The binder covered a surface of a bacterial DUF6969 domain-containing protein where helices from near each end of the target sequence met several loops. The patch was largely nonpolar, with charged and polar side chains among the hydrophobic ones.

Target sequence: MNVKRTCSAHNRQQAATALIRCYDTLAKRNENLLQHVTGEQAFECWRKYPSADVISASGFQYFYHAHSPEDRPGVIENGHFHTFARLDRRARNIEDLPIPGNATVNANTQDPDSVHLVAISVNALGLPTEIFTVNQWVTGDRWCSSASVAALSAAFRVDGAGPPLLSAWLTSVFSLYEESIQELIRDRDAAIRHAIDTHAADYRIIDDRSLEVLSSKTLSFSDDVDAALRDISR

Starting minibinder, 73 residues: MSEAKKAYFKFMRDYIVDAIKLFALALRYYIGAGSGEEELDRQRALAKKIGKLAKELGEVIEEEKKAEAEARQ

Computed backbone of the complex, before any changes:
């Protein structure tokens, strides 16, 4: 057994324990995680919850938005979180993704100080069900190399930003799934390479509106929490 | 009943079961934490949540049975 593997298991165990505490608190209060997302605000599809401006002191940002079940038939999801790093607070050794049509700022850019990490789907019962990456046009962020995104994702923390239970939950989900998120970022690169290789030489993936999700993983959340708790054996 | 509707009911059963499993895991964790008043309150709340989820699961099963019966008429 090497030291790195033991440290990873400890971090996953800590995340699993924190998630158990989150759901214990929700059960005690007779609440659902999603009530902490919207608070007392009216539910509106595509509105950003809790607001567009939830940014942690460590320079990470998130928001949640939901869609009607009719908009995605056969998909059981209430909505999803989008997560970002804020480059105005974390910019160091950040490289643009070196592909056709991408630059620090391009026609799709809405916020060049942000880097999208992953999205996390949540079902109607407030459990996470999927993690995925998206094309640059979806979020309008600065689209960075996978090494840059992976490094930012490994540092993700939003504890202390927004509703306390929600920020603890999201931070712990990132920690529990750290290895899966790293794999999804690599799978993003594979999807990008495939799209470029199978199109004409003037193809620009960031303009391809038919290609929204680049990599995804369906979660077995209760099993993943259980497995992480068992990994703390000495 | 259509394959899409069968898949819908299976997804509903599956994610409610996943929630039951999660809260059962939490309950087992807090049973190990002890039997002070605060720990017992947590255990009771978790047991109540599991009961609510089990009832919801039963309702989904009854909905599926009704849909099956209607498809056979």

The binder's first helix ran from the target loops bearing I76 and L125 to the target helices bearing I20, Y23 and V225. Its second helix lay against target D24, A27, K28 and L125. All structures and binding effects described here were predicted by computation, and none was measured.

## Round 1: F23I

F23I, in the first helix, was predicted to destabilize the complex severely. The phenylalanine had rested against target Y23 and A27. With isoleucine, the binder could not be placed reliably, so there were no new contacts to compare. A shorter, β-branched side chain may have been a poor substitute for the broad ring. The starting design remained the current lead.

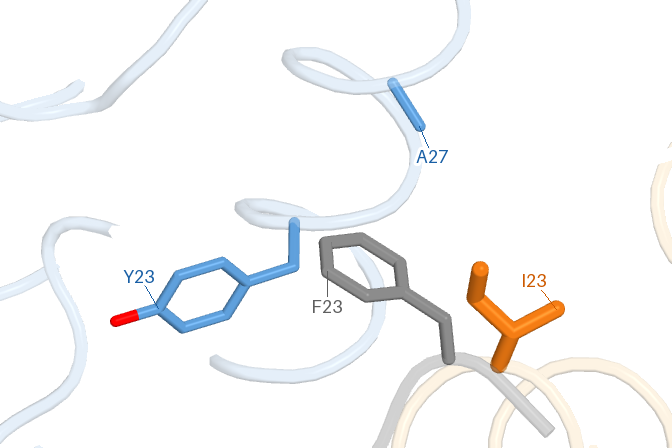
F23I beside target Y23 and A27, with the old side chain in gray, the new one in orange and target residues in blue. Throughout, dashed lines are the polar contacts of just the one model drawn; some don't hold up in repeat predictions, and the text doesn't count them.

## Round 2: L22M

With L22M, predicted binding was much stronger. The first-helix leucine had touched target Y23, L127 and F221; methionine kept these and also reached S222 and V225. Its longer, flexible chain probably fitted this mostly nonpolar site more fully.

Elsewhere, binder Y29 gained contact with target L229, binder L46 met target A27, and binder A19 shifted from target L127 to L125. Binder D18 lost its hydrogen bonding to target S222, evidently a tolerable cost. The variant became the current lead.

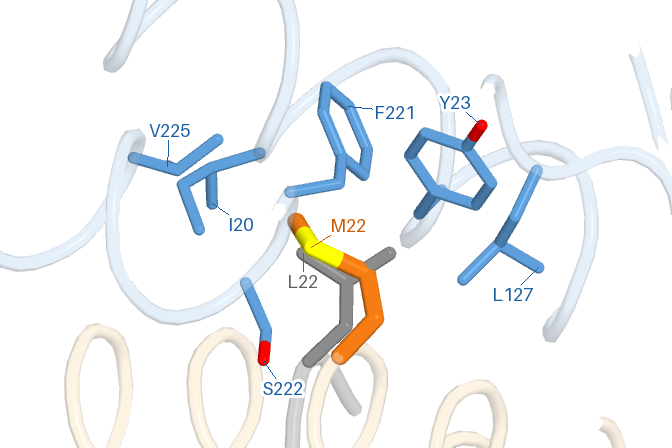
L22M among target I20, Y23, L127, F221, S222 and V225.

## Round 3: A19G

A19G came out far behind the current lead in the prediction and was dropped. The alanine methyl had sat against target L125, whereas glycine only grazed L125 and L127. Binder I16 also lost target L125, although binder L53 picked it up and binder Y15 reached target A124. Glycine likely left a gap in the packing and may have loosened the first helix.

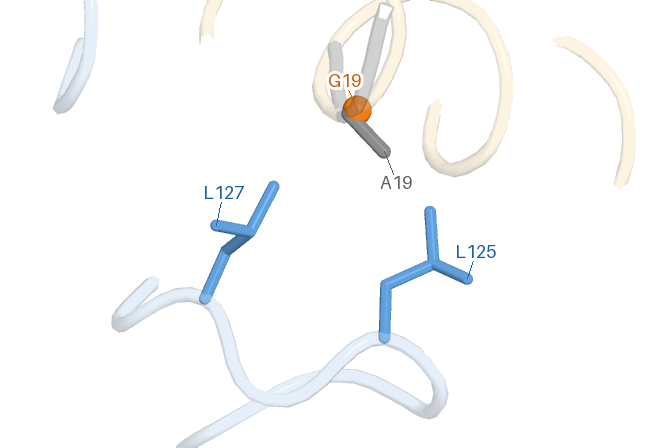
A19G with target L125 and L127.

## Round 4: Y15S

Y15S was predicted to be beneficial. Tyrosine had lain against target I76 and N123. Serine gave up I76, kept N123 and settled against target A124, forming a hydrogen bond to its backbone. One helical turn away, binder F11 gained target E77, N123 and A124, which suggests that the smaller residue let the first helix fit these loops more closely. The change joined L22M in the current lead.

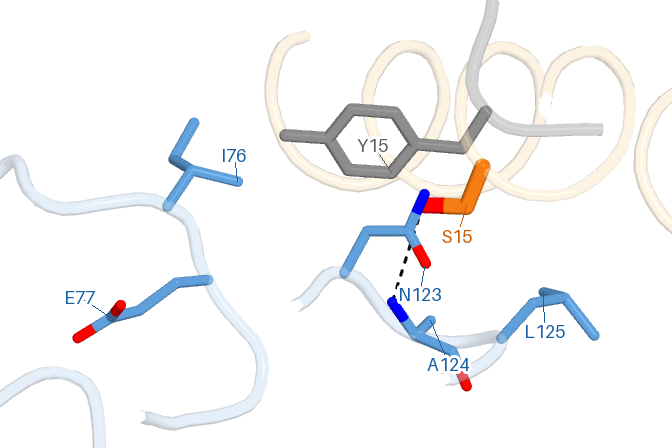
Y15S near target I76, E77, N123, A124 and L125.

## Round 5: K21A

The prediction for K21A was neutral, and lysine was retained. This first-helix residue had formed a salt bridge with target D223 in the starting design, but in the current lead it only brushed S222 and D223. Alanine kept a faint contact with target S222, so there was apparently little to lose.

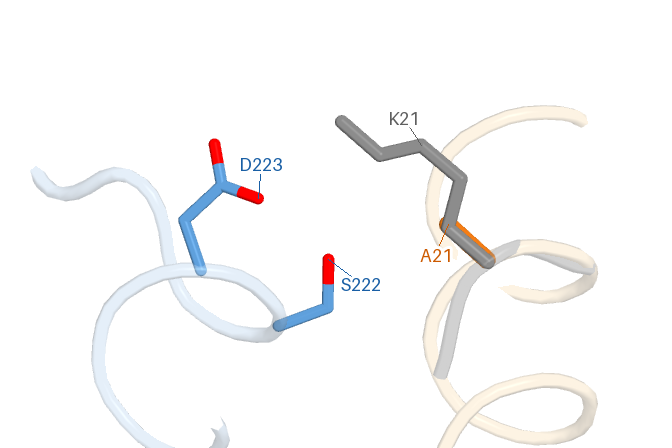
K21A next to target S222 and D223.

## Round 6: M12F

M12F left predicted binding about the same and was not kept. Methionine and phenylalanine both leaned on target A124 from the first helix, and the ring found no additional partner.

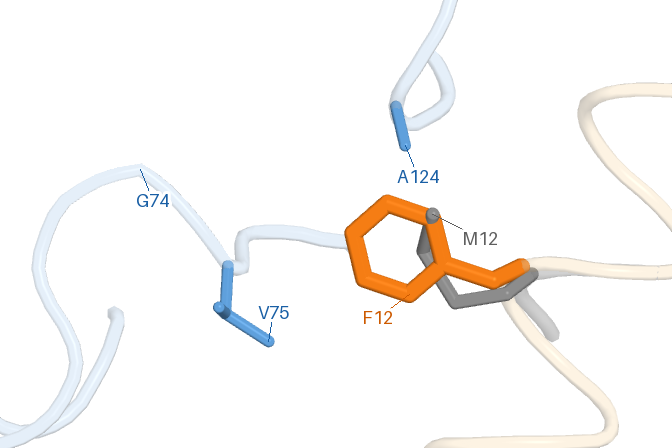
M12F with target G74, V75 and A124.

## Round 7: R42S

R42S, in the second helix, was predicted to stabilize the complex. Arginine had lain against target D24 and formed a salt bridge with it. Serine instead hydrogen-bonded to target D24 and K28. Binder Y30 also gained a hydrogen bond to target D24, while binder A45 and K49 met target A27 and N30, respectively.

A small hydroxyl group can both donate and accept hydrogen bonds, which may suit neighboring acidic and basic residues better than a long cation does. The change was carried into the current lead.

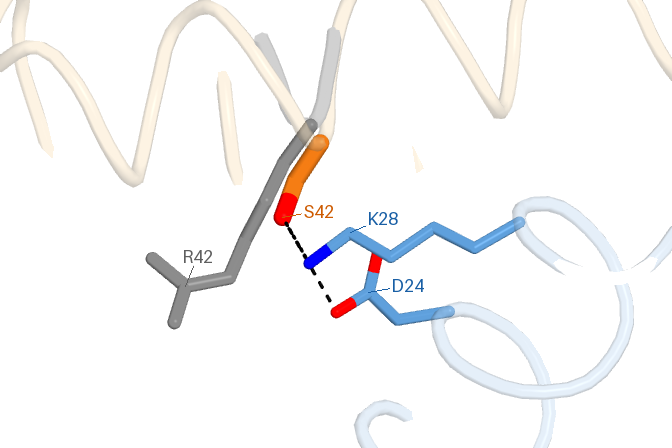
R42S facing target D24 and K28.

## Round 8: A4S

A4S was predicted to be harmless but offered no gain, so it was set aside. Near the start of the first helix, alanine had scarcely reached target G74, and serine only skimmed P73 and G74. The position seemed too peripheral to matter.

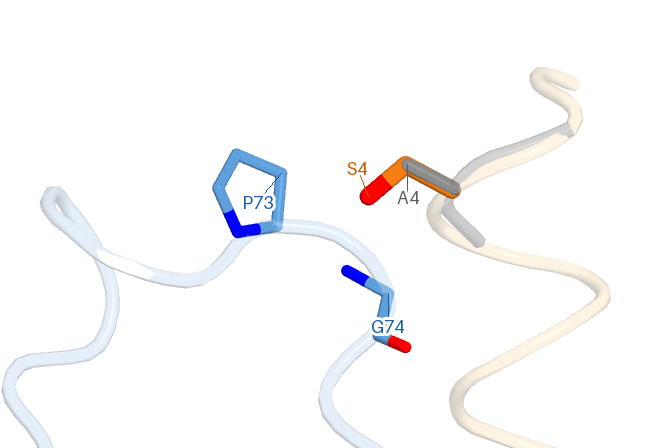
A4S near target P73 and G74.

## Round 9: F11W

F11W came out level with the current lead in the prediction. Tryptophan covered the same target loop residues as phenylalanine: I76, E77, N123 and A124. The smaller ring apparently sufficed, and it stayed.

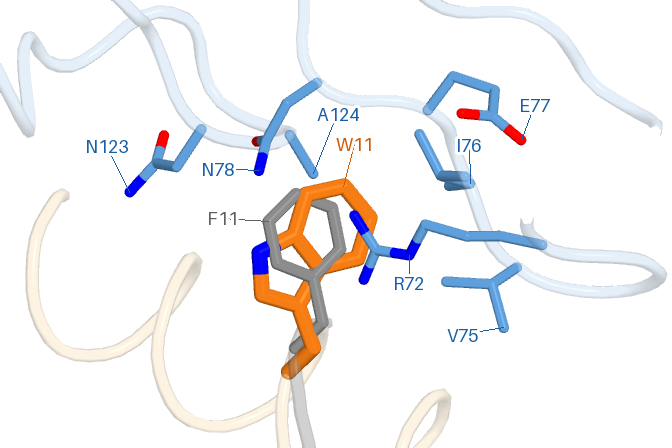
F11W amid target residues including I76, E77, N123 and A124.

## Round 10: Y29T

Predicted binding hardly moved with Y29T, which was not adopted. Late in the first helix, tyrosine had spanned target I20 and L229, while threonine touched only I20. The contact with L229 therefore appeared dispensable.

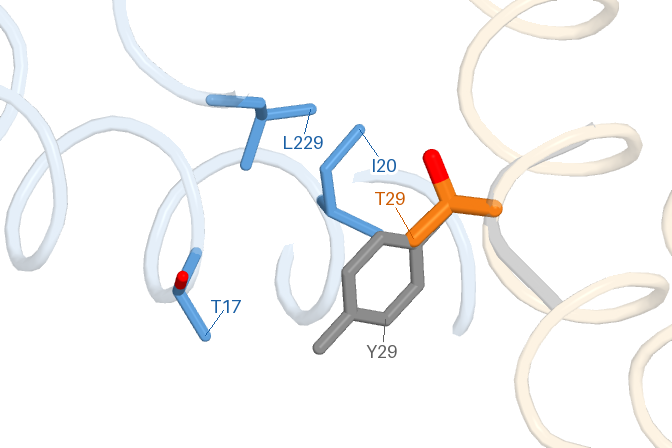
Y29T with target T17, I20 and L229.

## Round 11: A4V

A4V was predicted to be neutral. Valine made contact with target P73, where alanine had merely grazed G74. As with serine, altering this edge of the interface seemed to count for little, and alanine remained.

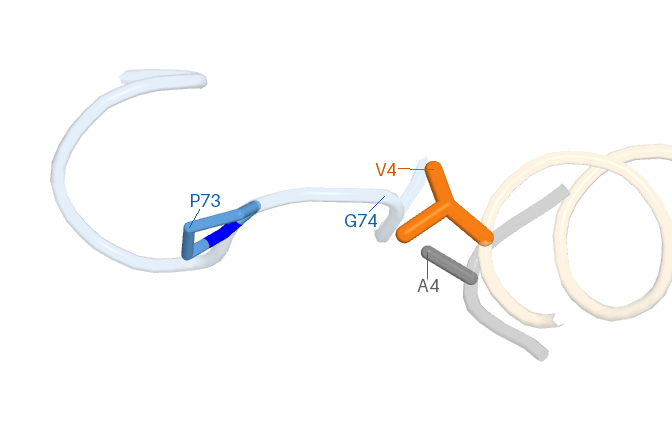
A4V beside target P73 and G74.

## Round 12: A26K

A26K was predicted to be highly deleterious and was discarded. The first-helix alanine had sat against target I20. Lysine touched both I20 and D24, and binder Y29 gained a hydrogen bond to target D226. However, binder S15 lost its packing and backbone hydrogen bond with target A124, and binder F23 lost target L26. Fitting a long, charged side chain into a tight space may have displaced the helix.

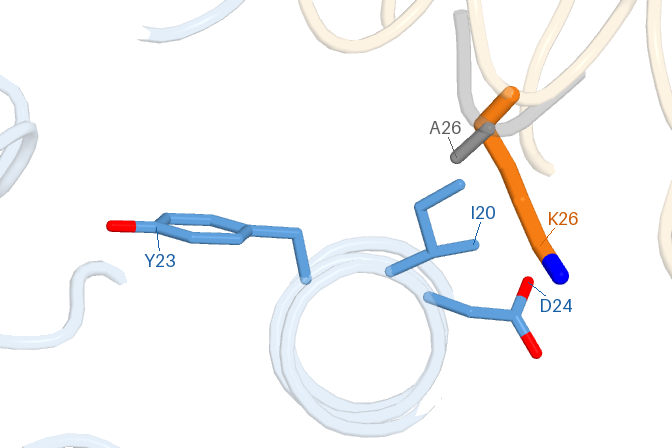
A26K with target I20, Y23 and D24.

## Round 13: F23G

Predicted binding was weaker with F23G, so phenylalanine stayed. Its ring had covered target Y23, L26 and A27, while glycine made no consistent contact. Binder F11 and M12 also lost target A124, and binder S15 traded its hydrogen bond to that residue for one to target N123. New contacts from binder D18 to target L127 and S222 evidently did not compensate. Together with F23I, this suggested a need for the ring's broad nonpolar surface.

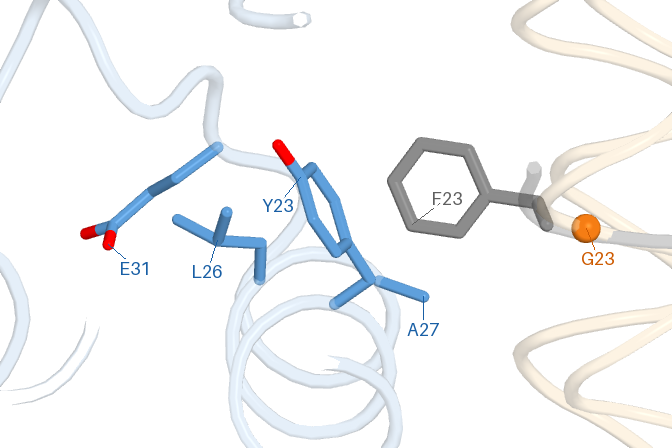
F23G opposite target Y23, L26, A27 and E31.

## Round 14: A45L

A45L finished neither ahead nor behind in the prediction and was left out. This second-helix alanine had touched target A27 and K28, whereas leucine touched only K28. The extra bulk brought no new partner.

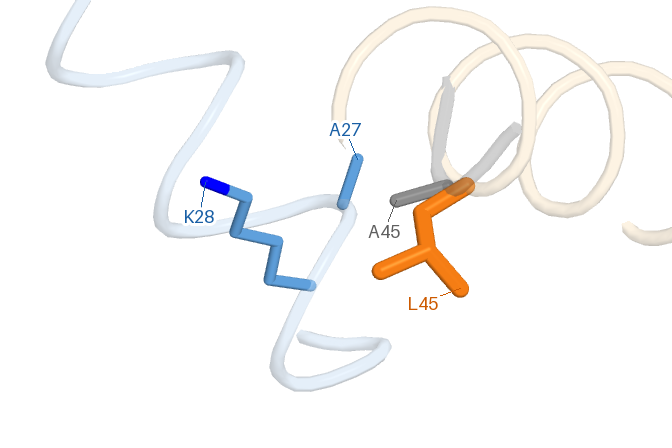
A45L next to target A27 and K28.

## Round 15: L53M

L53M, also in the second helix, was predicted to be harmless. Methionine rested on target L125, which leucine had hardly reached in the current lead, but binder A45 lost target A27. The gain and loss may have cancelled, and leucine was kept.

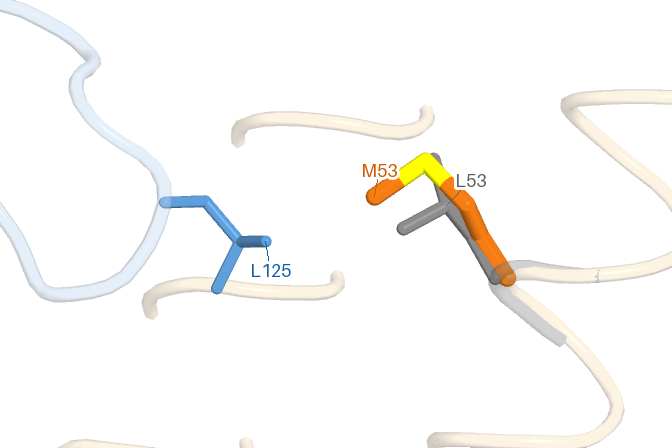
L53M with target L125.

## Round 16: A7V

A7V had no clear effect on predicted binding and was not carried forward. Alanine had lacked a lasting target contact, while valine reached target I76 from the first helix. The contacts did not explain why this added packing brought no benefit.

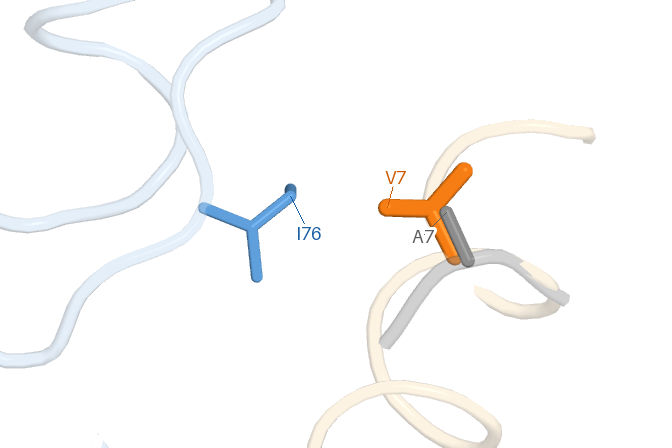
A7V near target I76.

## Round 17: K49S

With K49S, the complex was predicted to be about as stable as before. The second-helix lysine had lain along target A27 and N30, hydrogen-bonding to N30 and the backbone of E31. Serine kept only the A27 contact, but binder K52 formed a hydrogen bond to target N30, perhaps making up the difference. The current lead was unchanged.

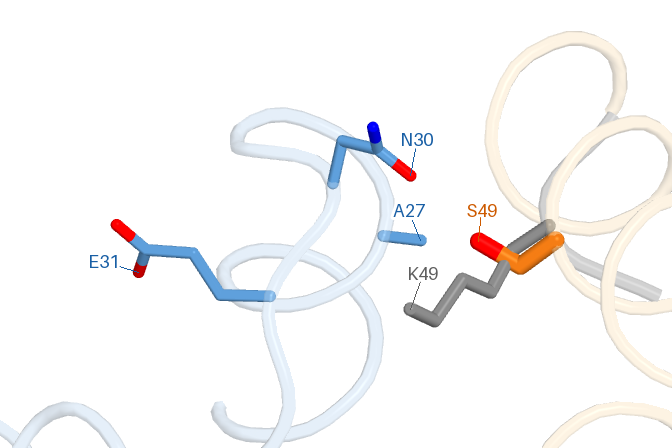
K49S beside target A27, N30 and E31.

## Round 18: K49F

K49F was predicted to be neutral and was not retained. Phenylalanine preserved lysine's packing against target A27 and N30 without its hydrogen bonds, and binder K52 again bonded to target N30. Tolerance of both serine and phenylalanine suggested that lysine's polar contacts were replaceable.

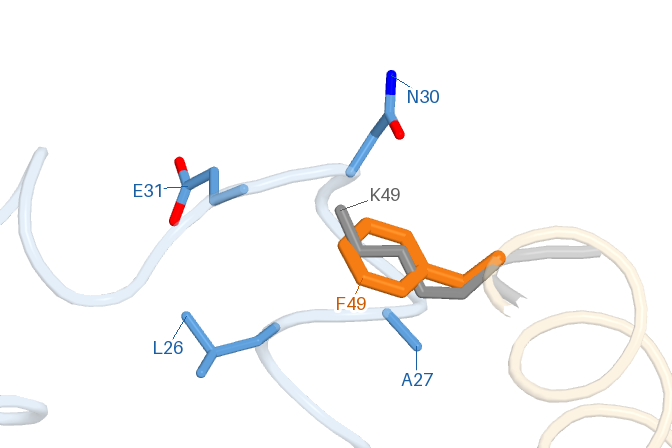
K49F with target L26, A27, N30 and E31.

## The final design and what the target favored

The best design in the series carried Y15S, L22M and R42S. It came out far ahead of the start in the prediction, and its interface was modelled with confidence.

Final sequence: MSEAKKAYFKFMRDSIVDAIKMFALALRYYIGAGSGEEELDSQRALAKKIGKLAKELGEVIEEEKKAEAEARQ

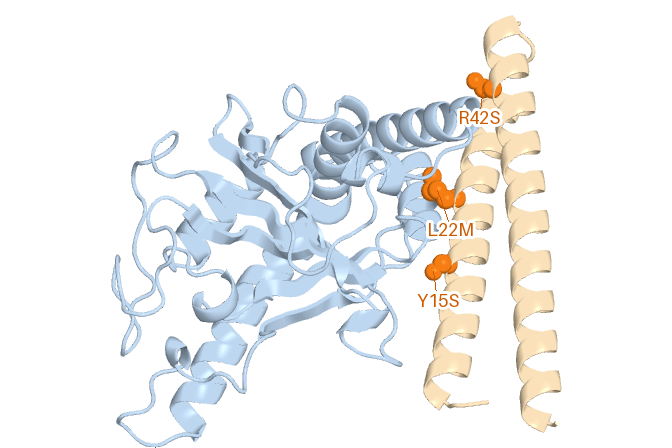
The whole final complex, with the target in pale blue, the binder in pale orange and the side chains that differ from the start as orange spheres.

The predictions favored a nonpolar center on the binder's first helix. Methionine at position 22 reached across target Y23, L127, F221, S222 and V225, and phenylalanine at 23 covered target Y23, L26 and A27. Alanines at 19 and 26 fitted against target L125 and I20, respectively. Binder L25 and Y30 extended this face, though neither was varied.

On either side, the predictions preferred small hydrogen-bonding residues to the bulky originals: serine at 15 for the backbone of target A124, and serine at 42 for target D24 and K28. Either phenylalanine or tryptophan served at binder position 11, and the changes tried at 4, 7, 12, 21, 29, 45, 49 and 53 made little difference, even when they added contacts. The changes to avoid, according to the predictions, all lay in the binder's central patch: glycine at 19 or 23, isoleucine at 23, and lysine at 26.